The binder covers a patch of strands, loops and helical residues on a DUF4258 domain-containing protein from Mesorhizobium. Aromatic rings and alanines give this surface a hydrophobic part, accompanied by a glutamate and several basic side chains.

Target sequence: MVRGCDWPKGQATEEIRAIARSDSLTISYKRHAIERIAERNIIMGDVLYVLKTGFVHMEPMETTRAAYKKYAMEGLCPNGGNRTLRVIVVPEKAAVFLKIVSVMWVDEVSTRAGTLNGEDDE

The starting binder, a 118-residue nanobody: QVQLVESGGGLVRPGGSLRLSCAASGSISSFLYMGWYRQAPGKQRELVARIFSNGNTEYADSVKGRFTISRDNAKNAVYLQMNSLKPEDTAVYYCNANDLLGDDKEYWGQGTQVTVSS

Structure prediction before any mutation:
């Protein structure tokens, strides 16, 4: 196995929360994720909040270039009202590391059919 | 584009030691990890050891206590000290790196042969 992190969704919830809460967290953002955060007026603190407190409801997704899986971490956040924020993340537990691939409001995904892999996946 | 070049392989008797080196053609500062995989004929490539950007290491159970991985960022290199070698360690050893902090690219060297035989 070449990947360090391949968790079922229930375990992924707790593992990602633990990484996000660590004082030694290293976090990296894809340029696309930074652009989405700015375009959608998403608060960076809310992204971190969802990483610390959210849930993985979907099965892990394959990446196109790495032996890593990506997870959809979802939750309500302090500045999001009743909207659910989804953060697409690639974790590496051994390095206490999260890479943020994309950020979106879940209600926007349901109104833009077919956008999950075509627009946000690199 | 980063290239990885292994060296230090060879023939050694059981119980002997070898030190593998992997030199990168560029900076390794954005690599999430560098490490070593090995492949014996007819077998799948398997992880031997890797070292992460935060200094943490992982080892295959079969090499724990015998092999030590280390990194020198100034020299853009990773090393594998192999002690107490056994015939089952015979394989082509490949340097590997993952640039997940940067562009998500995975890099592989061309391999160096290690043969442990009487």
């Amino acid at each position: 196995m070449v990947r360090g992190c391949d968790w079922p969704k229930g375990q992924a919830t707790e593992e990602i929360r633990a990484i996000a809460r660590s004082d030694s967290l290293t976090i990296s953002y894809k340029r696309h994720a930074i652009e989405r955060i700015a375009e959608r007026n998403i608060i960076m603190g809310d992204v971190l909040y969802v990483l610390k407190t959210g849930f993985v409801h979907m099965e892990p997704m394959e990446t196109t270039r790495a032996a890593y899986k990506k997870y959809a971490m979802e939750g309500l956040c302090p500045n999001g009202g009743n909207r659910t924020l989804r953060v697409i993340v690639v974790p590496e537990k051994a390095a206490v590391f999260l890479k943020i691939v994309s950020v979106m409001w879940v209600d926007e995904v349901s109104t833009r059919a077919g956008t999950l892999n075509g627009e946000d996946d690199e | 584009q980063v290239q990885l070049v292994e060296s230090g392989g060879g023939l050694v008797r059981p119980g002997g030691s070898l030190r593998l080196s992997c030199a990168a053609s560029g900076s390794i500062s954005s690599f999430l990890y560098m490490g070593w995989y090995r492949q014996a004929p007819g077998k799948q490539r398997e992880l031997v050891a890797r070292i992460f950007s935060n200094g943490n290491t992982e080892y295959a159970d079969s090499v724990k206590g015998r092999f030590t991985i280390s990194r020198d960022n100034a020299k853009n290199a990773v090393y594998l000290q192999m002690n107490s070698l056994k015939p089952e360690d015979t394989a082509v050893y490949y340097c590997n790196a993952n640039d997940l902090l940067g562009d998500d690219k995975e890099y592989w060297g061309q391999g160096t042969q290690v043969t442990v035989s009487s």

Numbering runs sequentially along each chain, without an antibody scheme. Every structure here, and every gain, loss or tie in binding, is computed rather than measured.

At the start, the binder's CDR1 Leu32 rests against target Glu92, Ala95 and Phe97. In CDR2, Phe52 covers target Glu92, Ala94 and Ala95, while Asn54 and Asn56 hydrogen-bond to the Ala94 backbone. In CDR3, Leu100 and Leu101 meet target Phe97, and Asp104 forms salt bridges with target Lys30 and Lys99. This design is the current lead until a candidate beats it.

## Candidate 1

Would R50K/E106F be a step backward for this binder?

Prediction: Yes, binding worsens.

The binder's Arg50, in CDR2, only grazes target Arg3 and Glu92, and Glu106, in CDR3, has no steady partner. The variant cannot be placed reliably on the target, and those sparse contacts do not explain why.

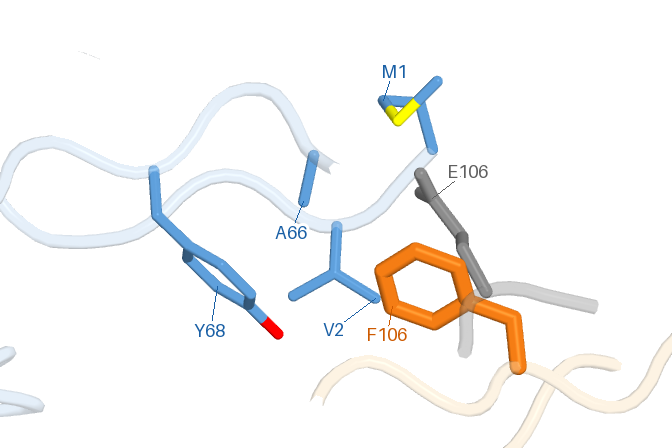
E106F is shown near target Val2, Ala66 and Tyr68, with the old side chain gray, the new one orange and target residues blue. Here and below, any dashes link polar atoms that lie close in one sampled model; the text counts only contacts that most of the models share.

## Candidate 2

Which direction does the predicted affinity move with Y33K/R50I?

Prediction: Nowhere; it stays about level.

The binder's Tyr33, in CDR1, brushes target Tyr68, whereas Lys33 forms a salt bridge with target Glu92 and hydrogen-bonds to the Arg3 backbone. Binder Ile50 settles against target Val2, but Leu100 stops leaning on target Lys99. Gains and losses may cancel, and the lead stays.

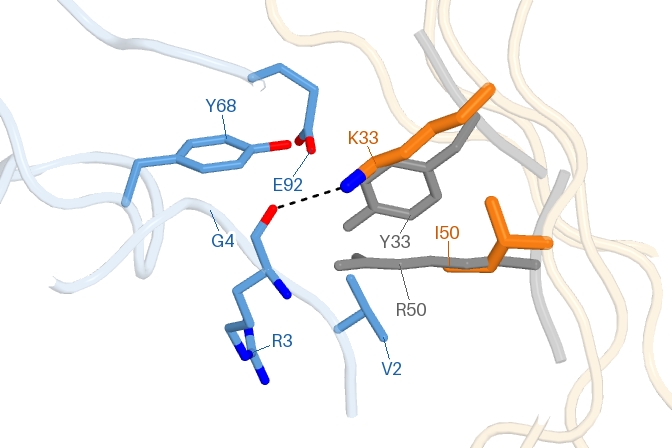
Y33K/R50I is shown with target Val2, Arg3, Tyr68 and Glu92.

## Candidate 3

Is modelled binding increased, decreased or unchanged by R50W/G102Q?

Prediction: Decreased.

In the lead, the backbone of CDR3 Gly102 hydrogen-bonds to target Lys99. Glutamine may restrict that loop's shape, or tryptophan may be too bulky at binder position 50. With no dependable pose, neither idea can be checked.

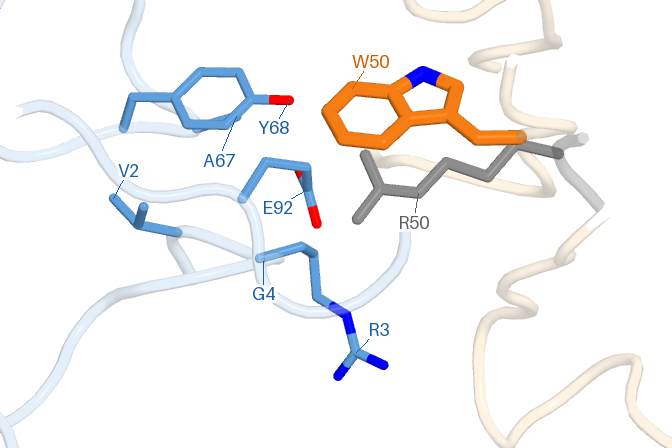
R50W is shown with target Arg3, Tyr68 and Glu92.

## Candidate 4

Does L32K/N54G make a better binder, a worse one or an equivalent?

Prediction: A far worse binder.

Lysine puts a charge where the binder's Leu32 meets target Ala95 and Phe97, and glycine removes the Asn54 side chain that bonds to the target's Ala94 backbone. Either could explain why no convincing complex emerges, even with target Glu92 nearby as a possible partner for lysine.

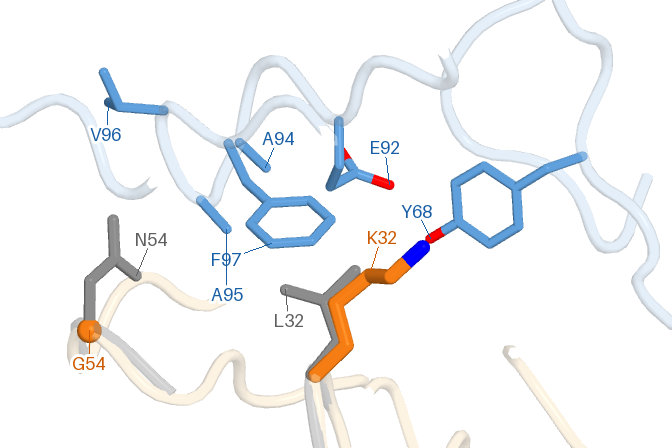
L32K/N54G is laid onto the earlier design's pose, beside target Glu92, Ala94, Ala95 and Phe97.

## Candidate 5

So if I introduce S53H/N98D, does predicted binding go down?

Prediction: No, it goes up.

In CDR2, Ser53 has no steady contact, but His53 hydrogen-bonds to target Thr26 and rests on Ala95. In CDR3, Asn98 only skims target Tyr68, while Asp98 lies against target Arg65 in a salt bridge. Longer reach and complementary charge could both help.

Elsewhere, binder Arg50 pairs with target Glu92, and binder Asp104 trades target Lys99 for Arg65. Lys99 also loses its packing with binder Leu100 and its bond to Gly102. Both mutations are carried forward.

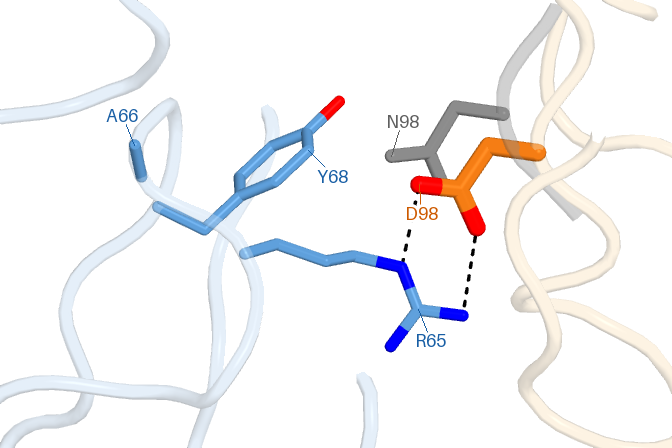
N98D is shown with target Arg65, Ala66 and Tyr68.

## Candidate 6

How does the D104N/K105T variant bind compared with the current lead?

Prediction: About as tightly.

Neutral Asn104 gives up the binder's salt bridges to target Lys30 and Arg65, but keeps the backbone bond to Arg65 and hydrogen-bonds to Lys99. Binder Gly102 regains its bond to Lys99, and position 105 stays marginal. The hydrogen bonds may offset the lost charge pairs. Neither mutation is kept.

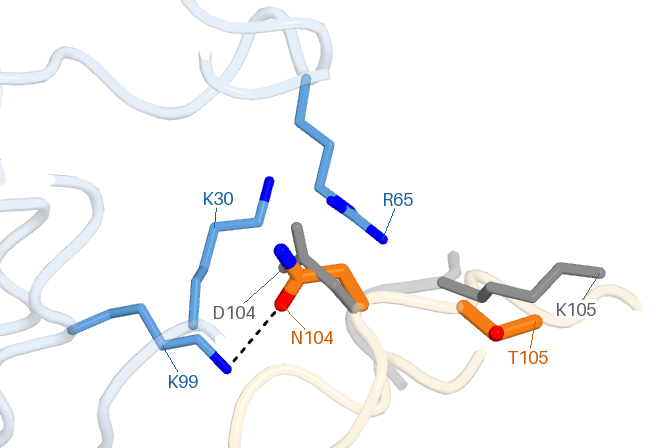
D104N/K105T is shown with target Lys30, Arg65 and Lys99.

## Candidate 7

Would L32Q/Y33R set this binder back?

Prediction: Yes, binding worsens sharply.

In the current lead, Tyr33 sits against target Tyr68, next to Leu32 on target Ala95 and Phe97. Making both CDR1 residues strongly polar leaves no trustworthy pose. Since position 33 accepts lysine in candidate 2, losing Leu32 is the likelier cause, though it is not isolated.

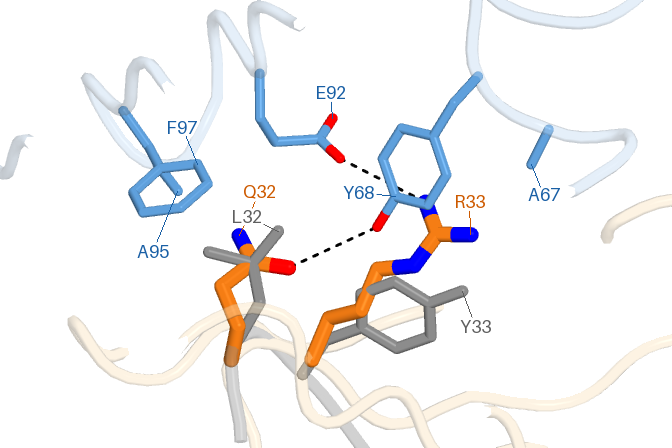
L32Q/Y33R is shown with target Tyr68, Glu92, Ala95 and Phe97.

## Candidate 8

Which way does the computed affinity move with R50L/F52L?

Prediction: Steeply downward.

Leucine cannot reproduce the salt bridge from binder Arg50 to target Glu92, and it offers less surface than the Phe52 ring for covering target Ala94 and Ala95. The variant's placement is uncertain, perhaps because neighbouring CDR2 supports go together.

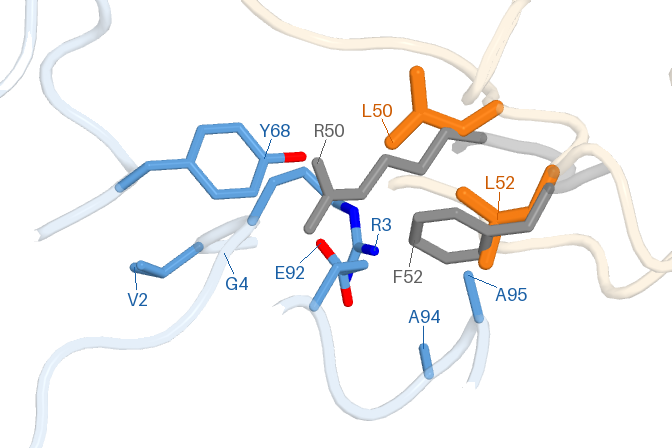
R50L/F52L is shown with target Glu92, Ala94 and Ala95.

## Candidate 9

Does E58D/D98G leave expected binding increased, decreased or unchanged?

Prediction: Decreased.

The binder's Glu58, in CDR2, sits near the like-charged target Glu92, while the shorter Asp58 just grazes target Val2. Any relief seems outweighed as Gly98 gives up the salt bridge and packing with target Arg65. Binder Asp104 regains target Lys99, but Leu32 leaves target Ala95, Tyr33 leaves target Tyr68, and Leu100 loses its backbone bond to Lys99.

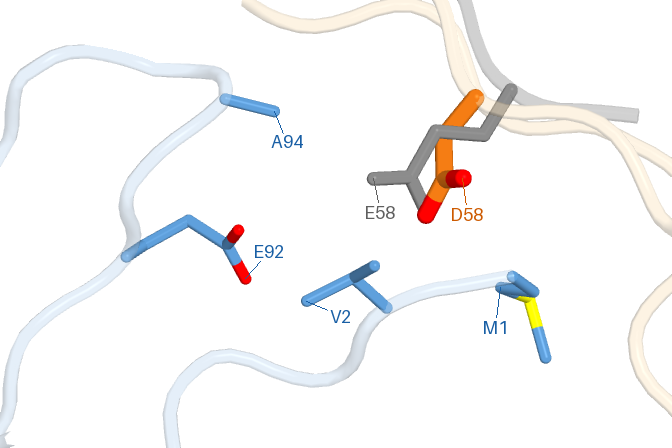
E58D is shown with target Val2, Glu92 and Ala94.

## Candidate 10

How does H53D/L100I rate: better binder, worse or equivalent?

Prediction: A much worse binder.

Aspartate may not reach target Thr26 as the binder's His53 does. Isoleucine branches closer to the backbone than Leu100, which could disturb its fit on target Phe97 and its backbone bond to target Lys99. Both remain guesses, as no clear binding mode appears.

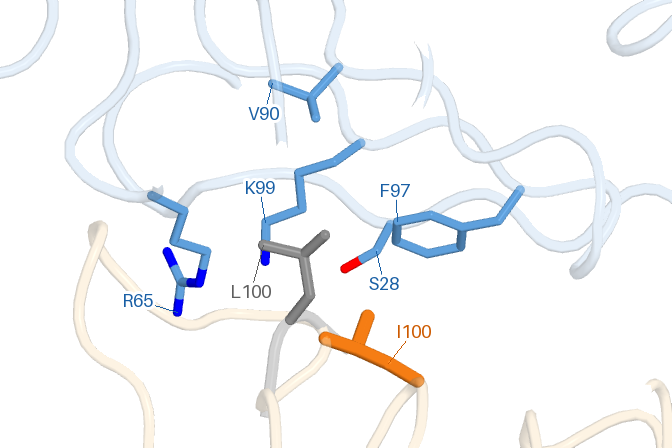
L100I is laid onto the earlier design's pose, beside target Arg65, Phe97 and Lys99.

## Candidate 11

If I introduce S29L/L101I, does modelled binding drop?

Prediction: No, it rises.

The binder's Ile101 keeps the contact with target Phe97, adds one with Thr26, and makes a backbone hydrogen bond to target Ser28. Binder Asp104 switches a salt bridge from target Arg65 to Lys99. Position 29, in CDR1, has no steady contact before or after, so a better fit of isoleucine along the target's strands is plausible but unproven. Both mutations join the lead.

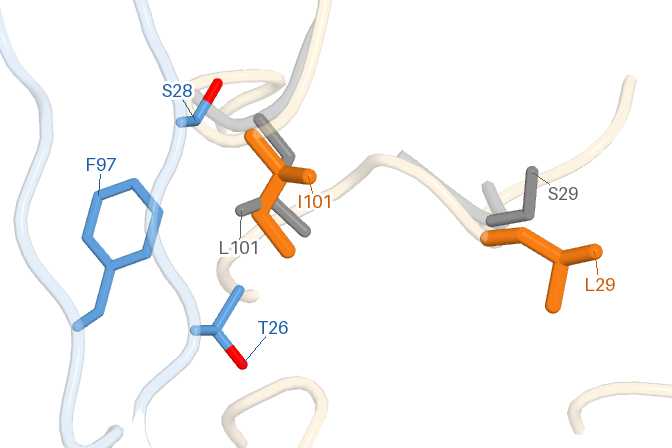
S29L/L101I is shown with target Thr26, Ser28 and Phe97.

## Candidate 12

How does F52Y/E106P bind relative to the current lead?

Prediction: Far more weakly.

The binder's Tyr52 covers the same target residues as Phe52, and Pro106, like Glu106, only brushes target Arg65. The losses lie elsewhere: binder Leu32, Tyr33 and framework Leu47 part from target Ala95, Tyr68 and Val2, respectively. The added hydroxyl or a stiffer CDR3 might be responsible, but the mutated residues' own contacts do not say.

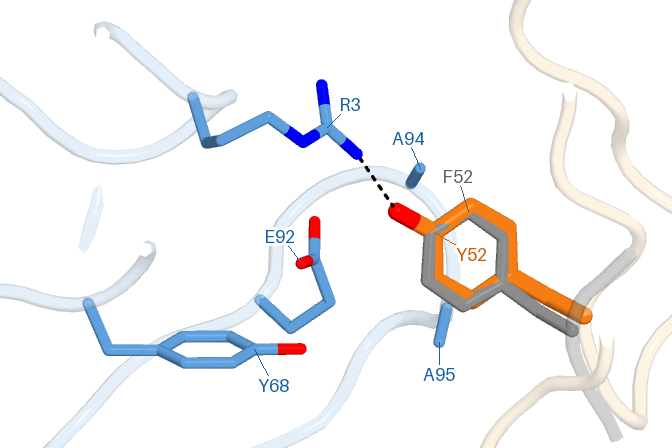
F52Y is shown with target Tyr68, Glu92, Ala94 and Ala95.

## Candidate 13

Would F52W/D98Y be a step backward?

Prediction: Yes, a large one.

Both binder side chains grow, and the complex cannot be modelled with confidence. Tryptophan may crowd target Ala94 and Ala95, while tyrosine lacks the charge that pairs Asp98 with target Arg65.

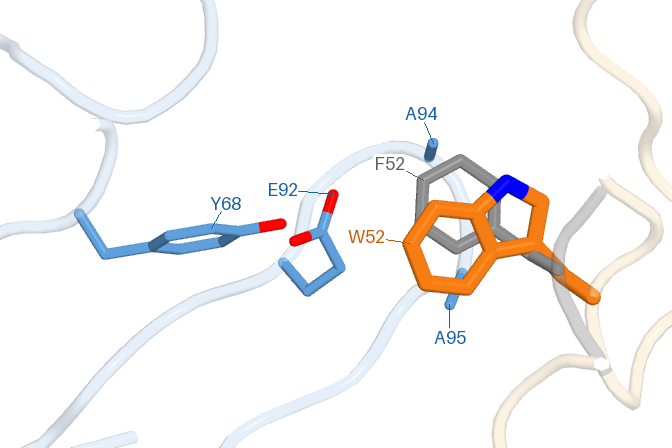
F52W is shown with target Tyr68, Glu92, Ala94 and Ala95.

## Candidate 14

Where does the expected affinity go with E58N/K105T?

Prediction: Far down.

Asn58 removes the binder's like charge near target Glu92, yet the pose shifts. Asn58 ends up skimming target Thr26 and Ala95, and binder position 105 drifts from target Arg65 to Thr64. Binder Leu32 loses target Ala95, and Leu100 loses its packing against Arg65. K105T is tolerated in candidate 6, which casts suspicion on E58N, although the backgrounds differ.

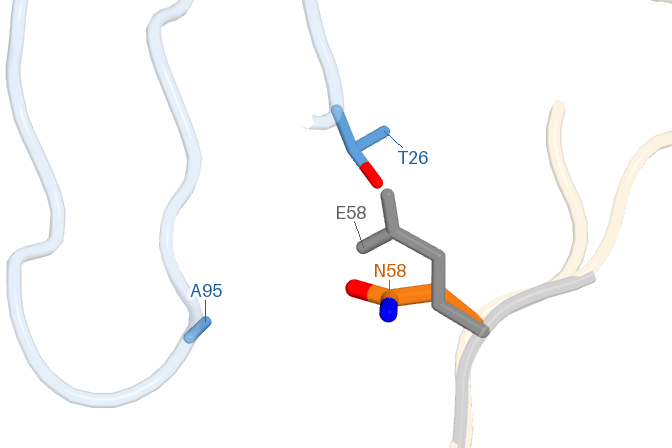
E58N is shown near target Thr26 and Ala95, with the old binder laid onto the new pose.

## Candidate 15

Is computed binding increased, decreased or unchanged with D98E/L100N?

Prediction: Greatly decreased.

Glutamate keeps the charge of binder Asp98 but lengthens it, possibly spoiling the geometry with target Arg65. Asparagine puts a polar amide where Leu100 nestles against target Arg65 and Phe97. No reliable pose is found, and either change could contribute.

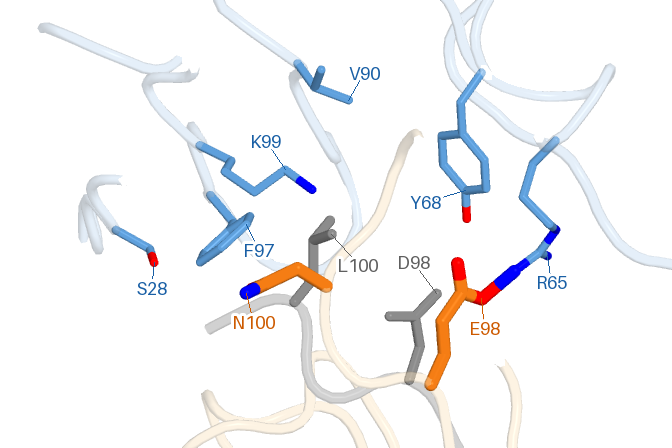
D98E/L100N is shown with target Arg65, Phe97 and Lys99.

## Candidate 16

Is T57A/D104G a better binder, a worse binder or equivalent?

Prediction: A better binder.

Gly104 gives up the binder's salt bridge to target Lys99 but keeps its backbone bond to target Arg65. Neighbouring Asp103 now hydrogen-bonds to the target's Arg31 backbone, and binder His53 takes over from Ile101 in resting against target Thr26. Glycine's flexibility may let CDR3 settle differently, which would fit the lack of gain with asparagine in candidate 6. Position 57, in CDR2, makes no steady contact either way, but could act indirectly. Both mutations are carried forward.

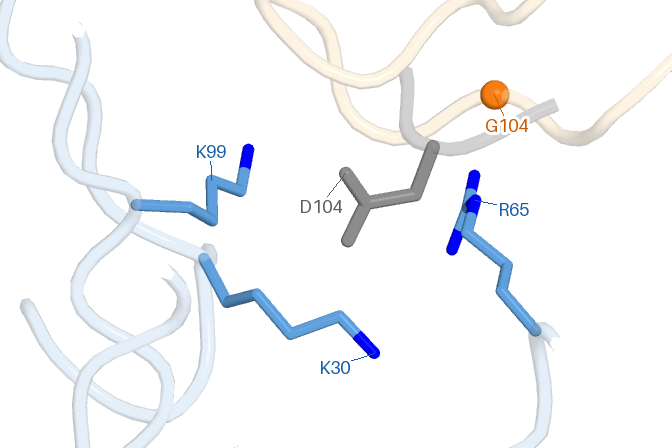
D104G is shown with target Lys30, Arg65 and Lys99.

## Candidate 17

So if I introduce F52I/L100V, does predicted binding go down?

Prediction: Yes, it drops a long way.

Isoleucine removes the binder's ring over target Ala94 and Ala95, and valine shortens the side chain that spans target Arg65 and Phe97. The variant finds no settled position, suggesting that hydrophobicity without the matching shape is not enough.

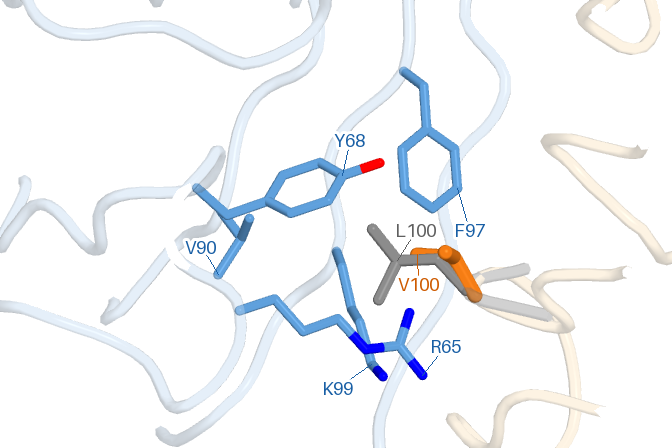
L100V is shown with target Arg65, Val90, Phe97 and Lys99.

## What the predictions favor

The best design overall is candidate 16, which carries S29L/S53H/T57A/N98D/L101I/D104G. It is predicted to bind far better than the start, with a confidently modelled interface.

Final sequence: QVQLVESGGGLVRPGGSLRLSCAASGSILSFLYMGWYRQAPGKQRELVARIFHNGNAEYADSVKGRFTISRDNAKNAVYLQMNSLKPEDTAVYYCNADDLIGDGKEYWGQGTQVTVSS

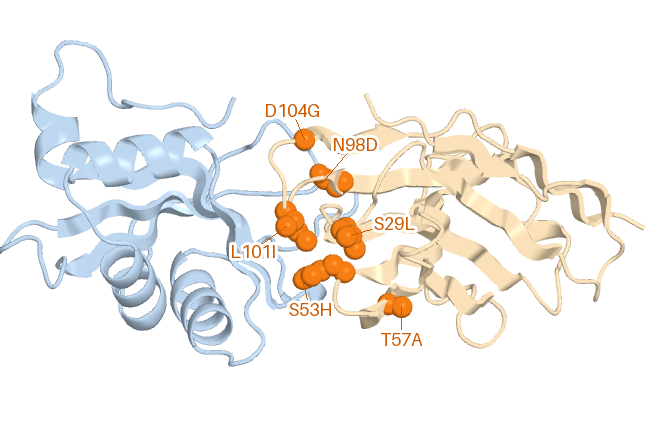
The final complex is shown with the target pale blue, the binder pale orange and side chains that differ from the start as orange spheres.

Mutations come in pairs throughout, so preferences at single positions are inferences. The predictions favor a closely fitted hydrophobic core: binder Leu32 and Phe52 around target Ala95, with Leu100 and Ile101 against target Phe97. Tyr33 flanks it on target Tyr68.

Around that core, they favor complementary polar groups. Binder Asp98 pairs with target Arg65, Arg50 with target Glu92, and Asp103 with target Lys99. His53 reaches target Thr26, while Asn54 and Asn56 hold the target's backbone at Ala94. The CDR3 backbone bonds to target Ser28, Arg65 and Lys99, and binder position 104 needs no charge, with glycine in the best design.

The changes to avoid, according to these predictions, are polar residues at binder position 32, resizing or reshaping Phe52 or Leu100, and replacing Asp98. Even Glu58, despite its like-charged neighbour on the target, appears best left in place.